A tyrosine on one helix of bacterial large ribosomal subunit protein uL13 offers a binder both an aromatic ring to lean on and a hydroxyl for hydrogen bonding. That protein is our target, and the binder is a nanobody, numbered sequentially along its chain. Every structure and every change in binding described here is computed from modelled interfaces, not measured.

Target: MEKIIVDAQNKSLGRLSTEIAYYLQGKHRTDYDPSKDFPVFVYVKNLDKVKFTGKKFDQKVFYKHTGYIGHLKEIKLKDLWGKNKLKVLKLVLSRMLPKNKLREKRLKRIKLLEENGQTTSSFN

Starting nanobody: QVQLQESGGGLVQPGGSLRLSCAASGSIDLIFAAGWYRQAPGKQREPVAISRIFDPEYYAEPVKGRFTISRDNAQNKVYLQMNSLKPEDTAVYYCWLAGMRSDRPSWGQGTQVTVSS

The predicted pose of the binder on its target:
Amino acid sequence: MEKIIVDAQNKSLGRLSTEIAYYLQGKHRTDYDPSKDFPVFVYVKNLDKVKFTGKKFDQKVFYKHTGYIGHLKEIKLKDLWGKNKLKVLKLVLSRMLPKNKLREKRLKRIKLLEENGQTTSSFN
Amino acid sequence: QVQLQESGGGLVQPGGSLRLSCAASGSIDLIFAAGWYRQAPGKQREPVAISRIFDPEYYAEPVKGRFTISRDNAQNKVYLQMNSLKPEDTAVYYCWLAGMRSDRPSWGQGTQVTVSS
């Protein structure tokens, strides 16, 4: 088990997500082996200090399929970010990670790092 | 798919230099890591030098100070400058890369490096 701290301050959401995807996949390791799940836990600090360009923050949307009615619900980035920053990060990461058996496990290995060294999945 | 082609191997005298080149082509996404492994006769394949996008370059202990890895992201090439070559460096050298979305690395076919007087 490996633990890595990533500081989100002054990074764009895209750059932050790219860096986390790199670590979650273990591609930083010299013994990288895609046939094995070597758990890498990524602890994100300062997630509230992620930098957005103004237009991207206001314009980005996500879509959620709502059952068998066949319509999509549009969810704005700025609204979801205000409710749950880690959820937004995981949504972006889910689109970056390879579509394989490990994707959901890897998304669960992202934690928030509090100032006192506490880890949490809680958000405002 | 990504295809890798090594070049620049050959026969060289001890103390000499070679520059290996690896050209990547095909459907290339962001390269998180790229580098060189080698396999000497009767030995396991081992990492030699790895360029990593968010971490310092890795060099195996026997090659530190003698080998230098570099990348040309515009041309999708990876280079290994090998100086002060020793007979112990004799091996097949393989280019290797790991992209952002791929769940397995890509490997080249290998290029022979022979250091002999």

The tyrosine is the target's Tyr22, which shares a helical stretch with Thr18, Glu19, Ala21 and Tyr23. The binder's CDR1 and CDR2 meet this surface, and CDR2 also reaches the target's loop at His28 and Thr30. CDR3 runs along the target's Lys27, Tyr32 and Pro34 and toward a second region around Arg95 and Pro98. Each trial mutates the reference, meaning the best design so far, and is compared with it.

Is binding to the target diminished in the S102Y variant?

Prediction: No, it is enhanced. The binder's Ser102, in CDR3, hydrogen-bonds to the target's Lys27 through its backbone, and tyrosine keeps that bond. The new contacts appear elsewhere: the binder's Leu30 settles against the target's Thr18, and its Asp103 hydrogen-bonds to the target's Asn100. The ring may therefore help indirectly, by adjusting how the loops sit. S102Y joins the reference.

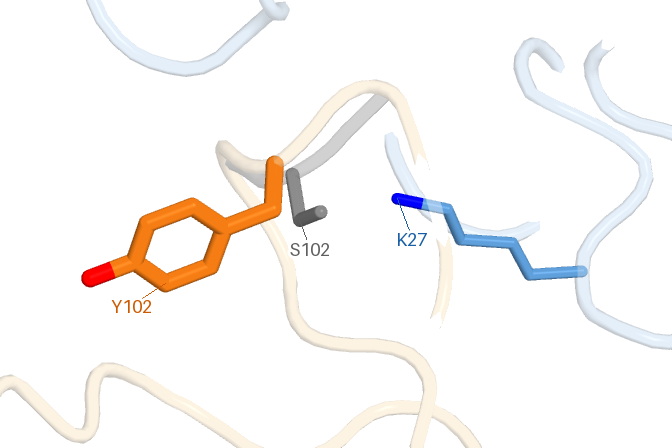
S102Y beside the target's Lys27, with the old side chain gray, the new one orange and target residues blue. These views use one predicted model apiece and draw its polar contacts as dashes; the discussion ignores those that don't recur across predictions.

Does binding rise after I53V, Y58L and M100L together?

Prediction: No, it falls steeply, and no reliable bound arrangement emerges. In the reference, the binder's Ile53 and Tyr58, both in CDR2, rest on the target's Tyr22 and Thr30 respectively. Its Met100, in CDR3, touches the target's Met96 and makes a backbone hydrogen bond to Gln25. The replacements are all hydrophobic but differ in reach and shape, and we cannot tell which is responsible.

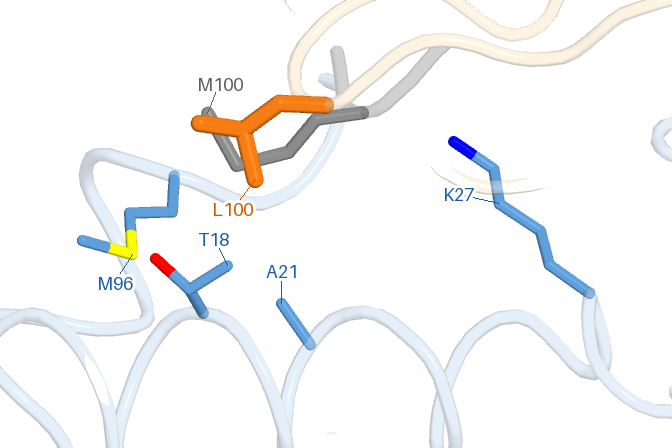
M100L with the target's Thr18, Ala21, Lys27 and Met96.

Can we order Y58N without worrying about losing binding?

Prediction: No, binding likely drops sharply. The binder's Tyr58 lies against the target's Thr30, and with asparagine there the complex cannot be modelled with confidence. A short polar amide probably cannot replace the broad surface of the ring.

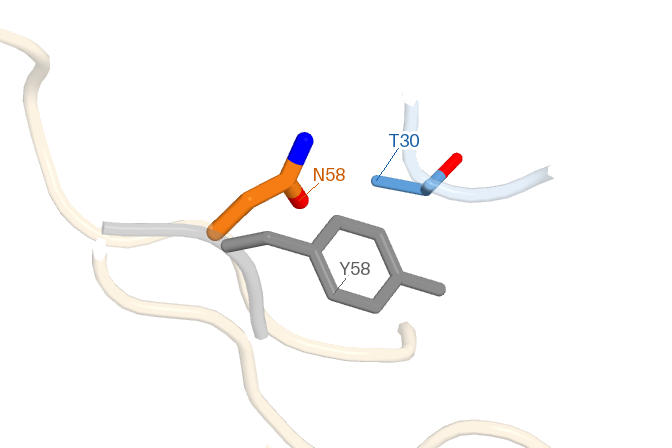
Y58N, overlaid on the earlier design's pose, near the target's Thr30.

Should we worry that F32L might harm binding?

Prediction: Yes, binding is expected to worsen. The binder's Phe32, in CDR1, spans the target's Thr18, Ala21, Tyr22 and Lys27, whereas leucine reaches only Tyr22. The binder's Met100 picks up Thr18 as its Leu30 lets go, and its Tyr37 and Ile50 find the target's Thr30. These adjustments apparently fail to make up for the lost coverage.

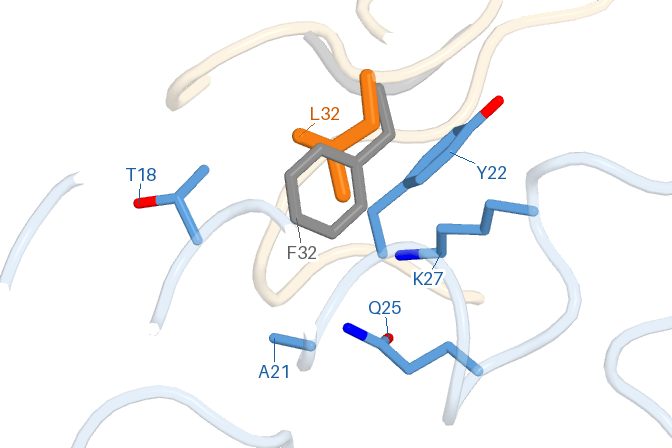
F32L with the target's Thr18, Ala21, Tyr22, Gln25 and Lys27.

Does M100H compromise binding?

Prediction: Yes, binding is compromised. The binder's Met100 has a backbone hydrogen bond to the target's Gln25 and a contact with Met96, but histidine only grazes these residues and Lys27. The binder again gains contacts at the target's Thr30, while losing those from Leu30 to Thr18 and from Trp96 to Tyr32. A flexible, nonpolar chain seems to fit here better than a rigid, polar ring.

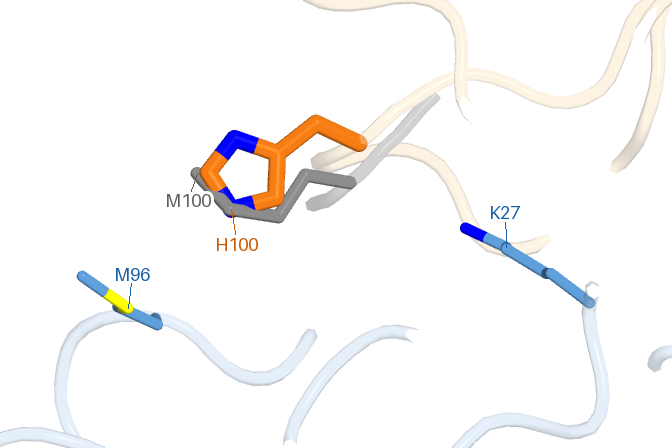
M100H with the target's Lys27 and Met96.

How would you characterise the impact of Y58D on the bound state?

Prediction: The bound state is destabilised. Aspartate hardly reaches the target's Thr30, where the binder's Tyr58 rested. The binder's Ala98 gains a contact with the target's Tyr32, but its Leu30 leaves Thr18. As with asparagine, a short polar group looks like a poor substitute for the ring.

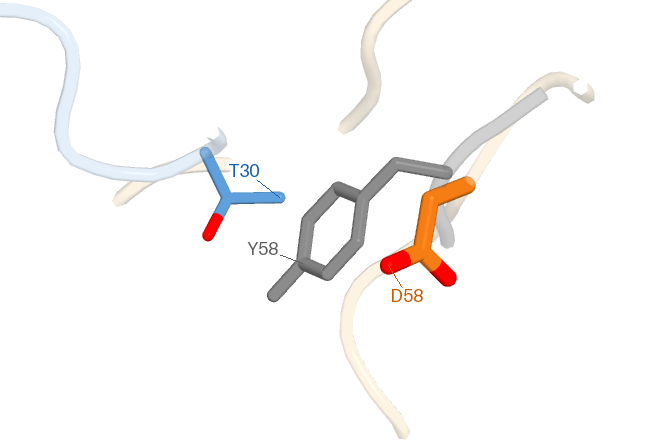
Y58D near the target's Thr30.

Is binding diminished in the G99Y variant?

Prediction: Yes, greatly, with no dependable placement of the binder. Its Gly99, in CDR3, makes a backbone hydrogen bond to the target's Lys27. Glycine takes little room and bends easily, so a bulky ring may disturb the loop shape that presents this bond.

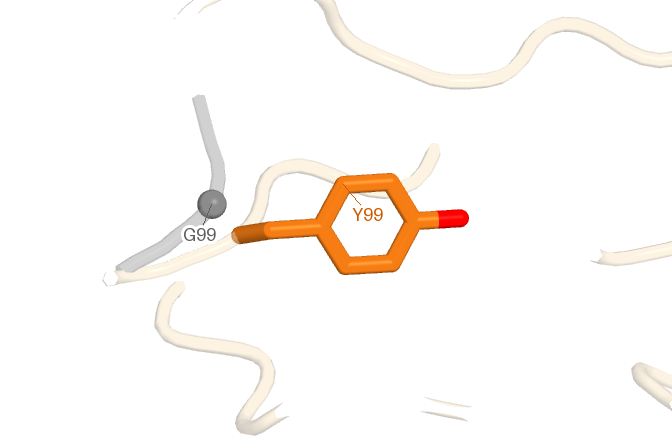
G99Y, with no target residue near enough to be drawn.

Does binding rise after F54H, M100I and R101I together?

Prediction: No, it falls a long way, and the docking becomes uncertain. The binder's Phe54, in CDR2, covers the target's Thr18, Glu19 and Tyr22. Its Met100 meets the target's Gln25 and Met96, and its Arg101 hydrogen-bonds to the backbone of the target's Arg95. Histidine is more polar than phenylalanine, isoleucine branches where methionine does not, and an isoleucine side chain cannot donate arginine's hydrogen bond. Any of these could matter.

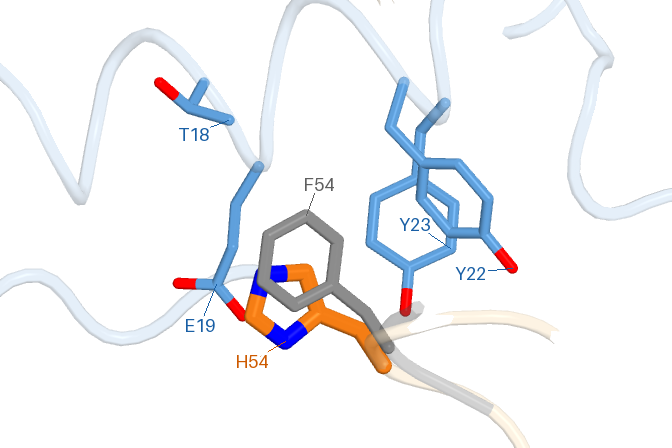
F54H, overlaid on the earlier design's pose, with the target's Thr18, Glu19, Tyr22 and Tyr23.

Can we order A33V without fear of losing binding?

Prediction: No, binding likely drops. The binder's Ala33, in CDR1, only brushes the target's Lys27, while valine makes full contact. The binder's Arg101 also gains the target's Met96, and its Asp103 trades the hydrogen bond to Asn100 for a salt bridge with Lys27. Meanwhile, the binder's Leu30 and Phe32 lose the target's Thr18 and Ala21 respectively. The extra bulk may shift its neighbours at a net cost.

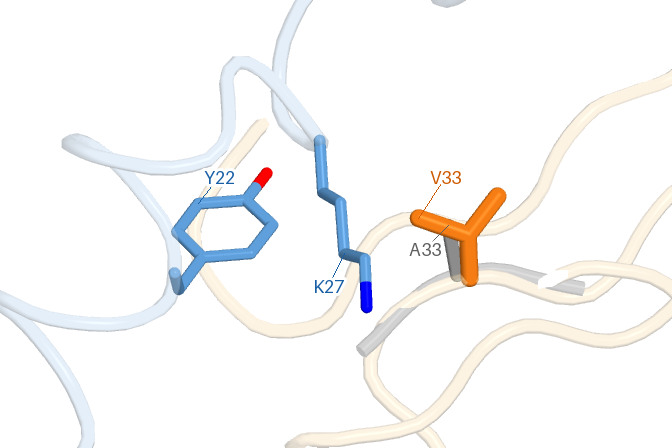
A33V with the target's Tyr22 and Lys27.

Should we worry that F54G, D55N and G99N together might harm binding?

Prediction: Yes, binding is expected to worsen severely, and no convincing complex forms. The mutations remove the binder's Phe54 ring from the target's helix, neutralise its Asp55, which hydrogen-bonds to the target's Tyr22, and add a side chain at Gly99, whose backbone holds the target's Lys27. This trial cannot separate their effects.

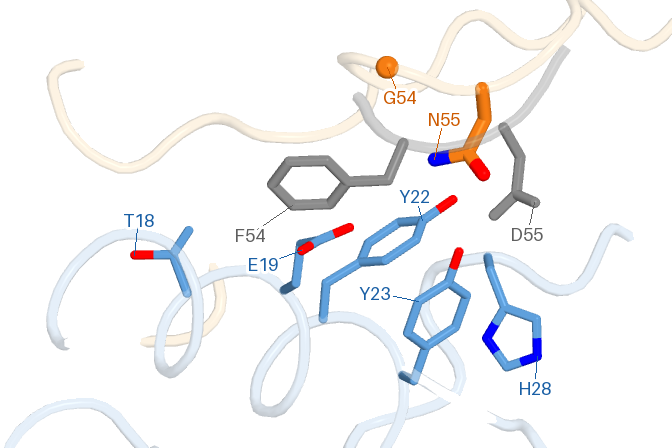
D55N and F54G, overlaid on the earlier design's pose, with the target's Thr18, Glu19, Tyr22, Tyr23 and His28.

Does D55N alone compromise binding?

Prediction: It doesn't; it strengthens it. Like aspartate, the binder's Asn55 lies against the target's Tyr22 and hydrogen-bonds to it, so the contacts do not explain the gain. Shedding a negative charge near the target's Glu19 is one possible reason. The previous loss now looks more likely to involve F54G or G99N. D55N joins S102Y in the reference.

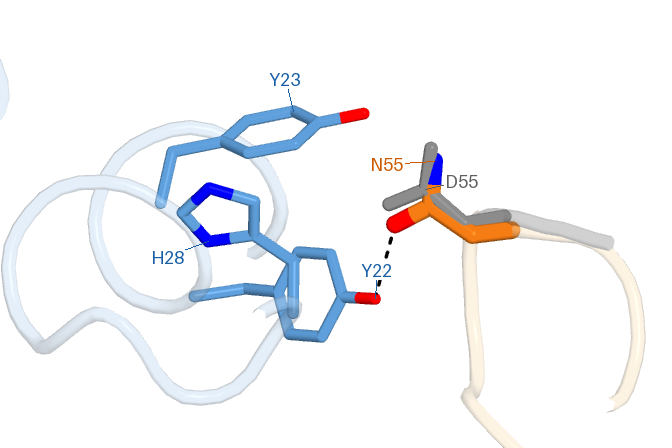
D55N with the target's Tyr22, Tyr23 and His28.

How would you characterise the impact of G99Q on the bound state?

Prediction: The bound state is strongly destabilised. Glutamine keeps glycine's backbone hydrogen bond to the target's Lys27. However, the binder's Trp96 leaves the target's Tyr32, and its Arg101 loses the bond to the backbone of Arg95. The side chain may unsettle CDR3 in this setting, though these losses need not be the whole explanation.

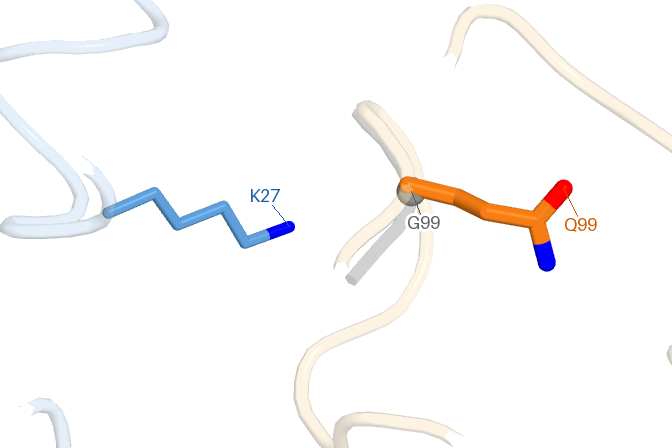
G99Q beside the target's Lys27.

Is binding diminished in the F32V variant?

Prediction: Yes, it is diminished. Valine keeps the target's Tyr22 and Lys27 but gives up Thr18 and Ala21, and the binder's Ala98 loses Lys27. New contacts run from the binder's Ile50, Asn55 and Met100 to the target's Thr30, Tyr23 and Thr18 respectively. As with leucine, shrinking this side chain on its own seems to cost more than the rearrangement returns.

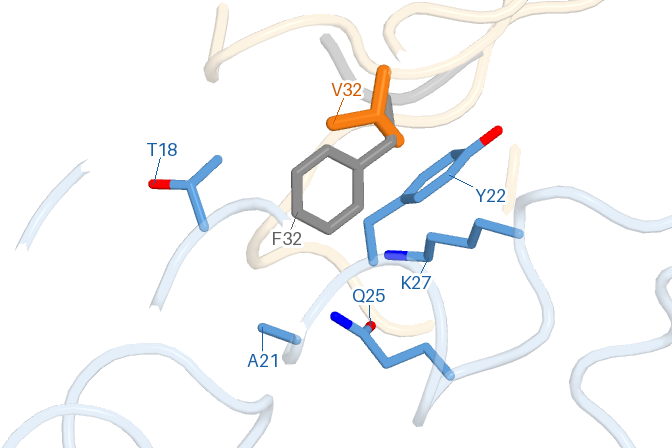
F32V with the target's Thr18, Ala21, Tyr22, Gln25 and Lys27.

Does binding rise after L30G, F32H and R101G together?

Prediction: No, it falls heavily, leaving no trustworthy pose. The glycines strip away the binder's Leu30 contact with the target's Thr18 and its Arg101 bond to the backbone of Arg95. Histidine puts a polar ring where Phe32 covered the target's helix and Lys27. Lost surface and looser loops are both plausible causes.

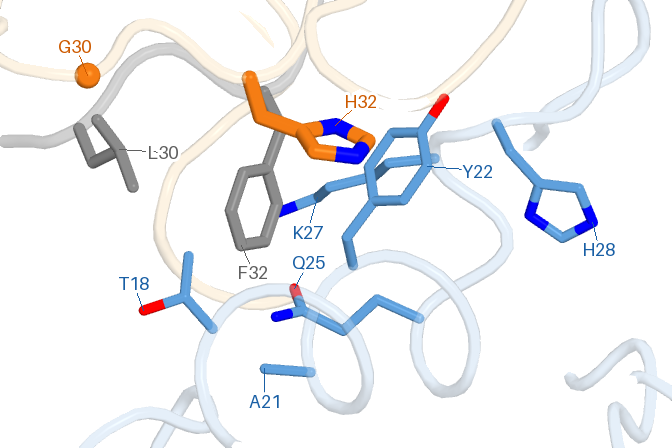
F32H and L30G, overlaid on the earlier design's pose, with the target's Thr18, Ala21, Tyr22, Gln25, Lys27 and His28.

Can we order I53F, F54L and D103G together without risking binding?

Prediction: No, binding likely drops sharply, and the binder's position is unresolved. The binder's Ile53 and Phe54 both lean on the target's Tyr22, and moving the ring from position 54 to 53 reshapes that surface. Its Asp103 hydrogen-bonds to the target's Asn100 and, through its backbone, to Tyr32, and glycine removes the acidic side chain altogether. No single mutation can be blamed.

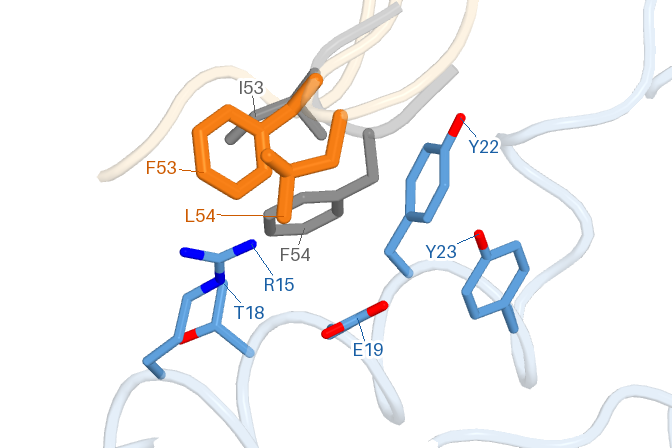
F54L and I53F, overlaid on the earlier design's pose, with the target's Arg15, Thr18, Glu19, Tyr22 and Tyr23.

Should we worry that D103N might harm binding?

Prediction: Yes, binding is expected to worsen greatly, with no well-defined complex. Asparagine is about the size of the binder's Asp103, which bonds to the target's Asn100 and Tyr32, but it is neutral. This part of the target carries the basic residues Lys99 and Arg106, so the negative charge probably matters. The same substitution that is predicted to help at position 55 meets different surroundings here.

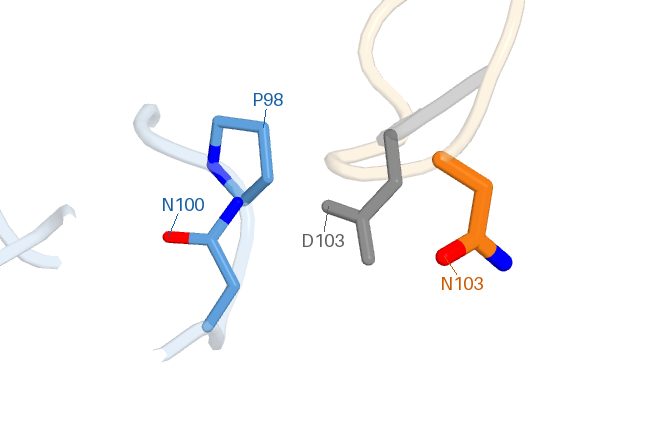
D103N, overlaid on the earlier design's pose, with the target's Pro98 and Asn100.

Do F32V, G99Q and P105L together compromise binding?

Prediction: They don't; they strengthen it. The binder's Val32 keeps Tyr22 and Lys27 from phenylalanine's wider footprint on the target, and Gln99 retains the backbone bond to Lys27. In CDR3, Pro105 touched the target's Pro34, while Leu105 reaches both Pro34 and Tyr32. The binder's Ile50, Asn55 and Met100 gain the same contacts as with F32V alone, while its Trp96, Met100 and Arg101 lose the target's Tyr32, Met96 and Arg95 respectively.

F32V and G99Q each lower predicted binding separately, so context matters. Leu105 may compensate for Trp96 at the target's Tyr32, but P105L is not tested alone and the gain belongs to the combination. All three mutations enter the reference.

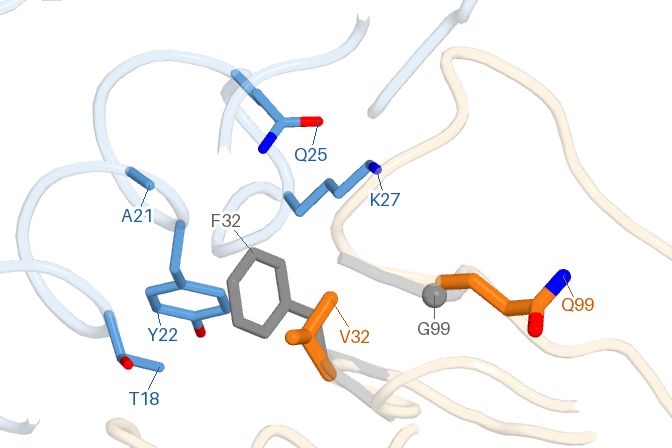
F32V and G99Q with the target's Thr18, Ala21, Tyr22, Gln25 and Lys27.

How would you characterise the impact of Y58P on the bound state?

Prediction: The bound state is strongly destabilised. Where the binder's Tyr58 rested on the target's Thr30, proline makes no lasting contact. The binder's Met100 regains the target's Met96, but its Leu105 loses Pro34. Proline lacks the reach of the aromatic ring and may also distort the backbone.

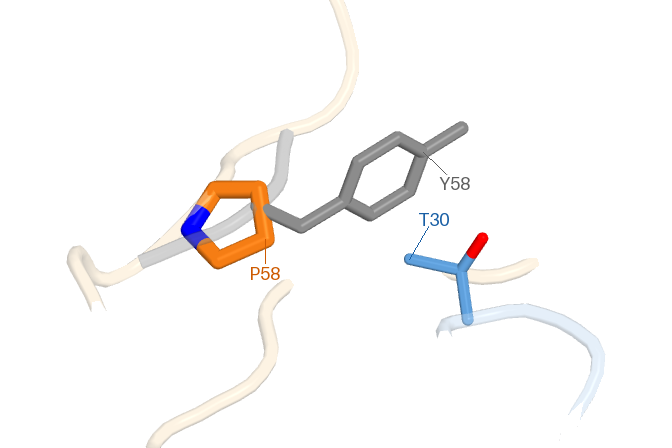
Y58P near the target's Thr30.

The best design overall carries F32V, D55N, G99Q, S102Y and P105L. It is predicted to bind far better than the starting nanobody, and its interface is modelled with confidence.

Final nanobody: QVQLQESGGGLVQPGGSLRLSCAASGSIDLIVAAGWYRQAPGKQREPVAISRIFNPEYYAEPVKGRFTISRDNAQNKVYLQMNSLKPEDTAVYYCWLAQMRYDRLSWGQGTQVTVSS

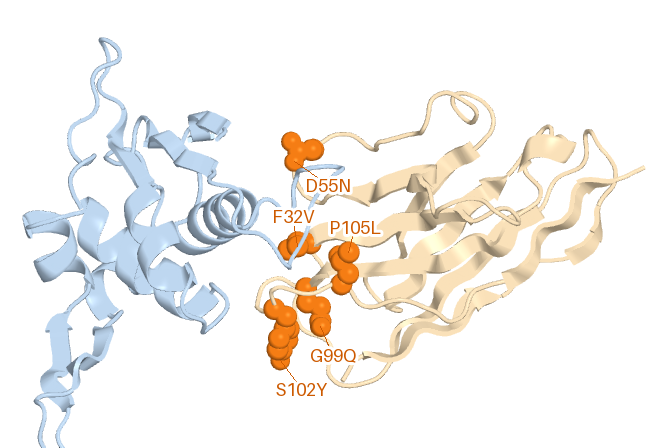
The final complex, with the target pale blue, the binder pale orange and side chains that differ from the start shown as orange spheres.

What does this target want from a binder? Around its Tyr22, the predictions favor hydrophobic cover from the binder's Val32, Phe54 and flexible Met100, with a neutral Asn55 hydrogen-bonding to Tyr22 and Tyr23. Along the target's loop, they favor backbone hydrogen bonds to Lys27 from binder positions 99, 100 and 102, with tyrosine at 102. The binder's Arg52 holds the target's His28, its aromatic Tyr58 rests on Thr30, and its Leu105 covers Tyr32 and Pro34. Binder position 103 is best kept acidic, as Asp103 bonds to the target's Asn100 and forms a salt bridge with Arg106. The binder's Arg101 ends up near the like-charged Lys99 of the target, a possible weak spot.

The predictions argue against short polar residues or proline at binder position 58, histidine at 100, valine at 33, tyrosine at 99 and loss of the charge at 103. They favor valine at 32 and glutamine at 99 only in combination with leucine at 105.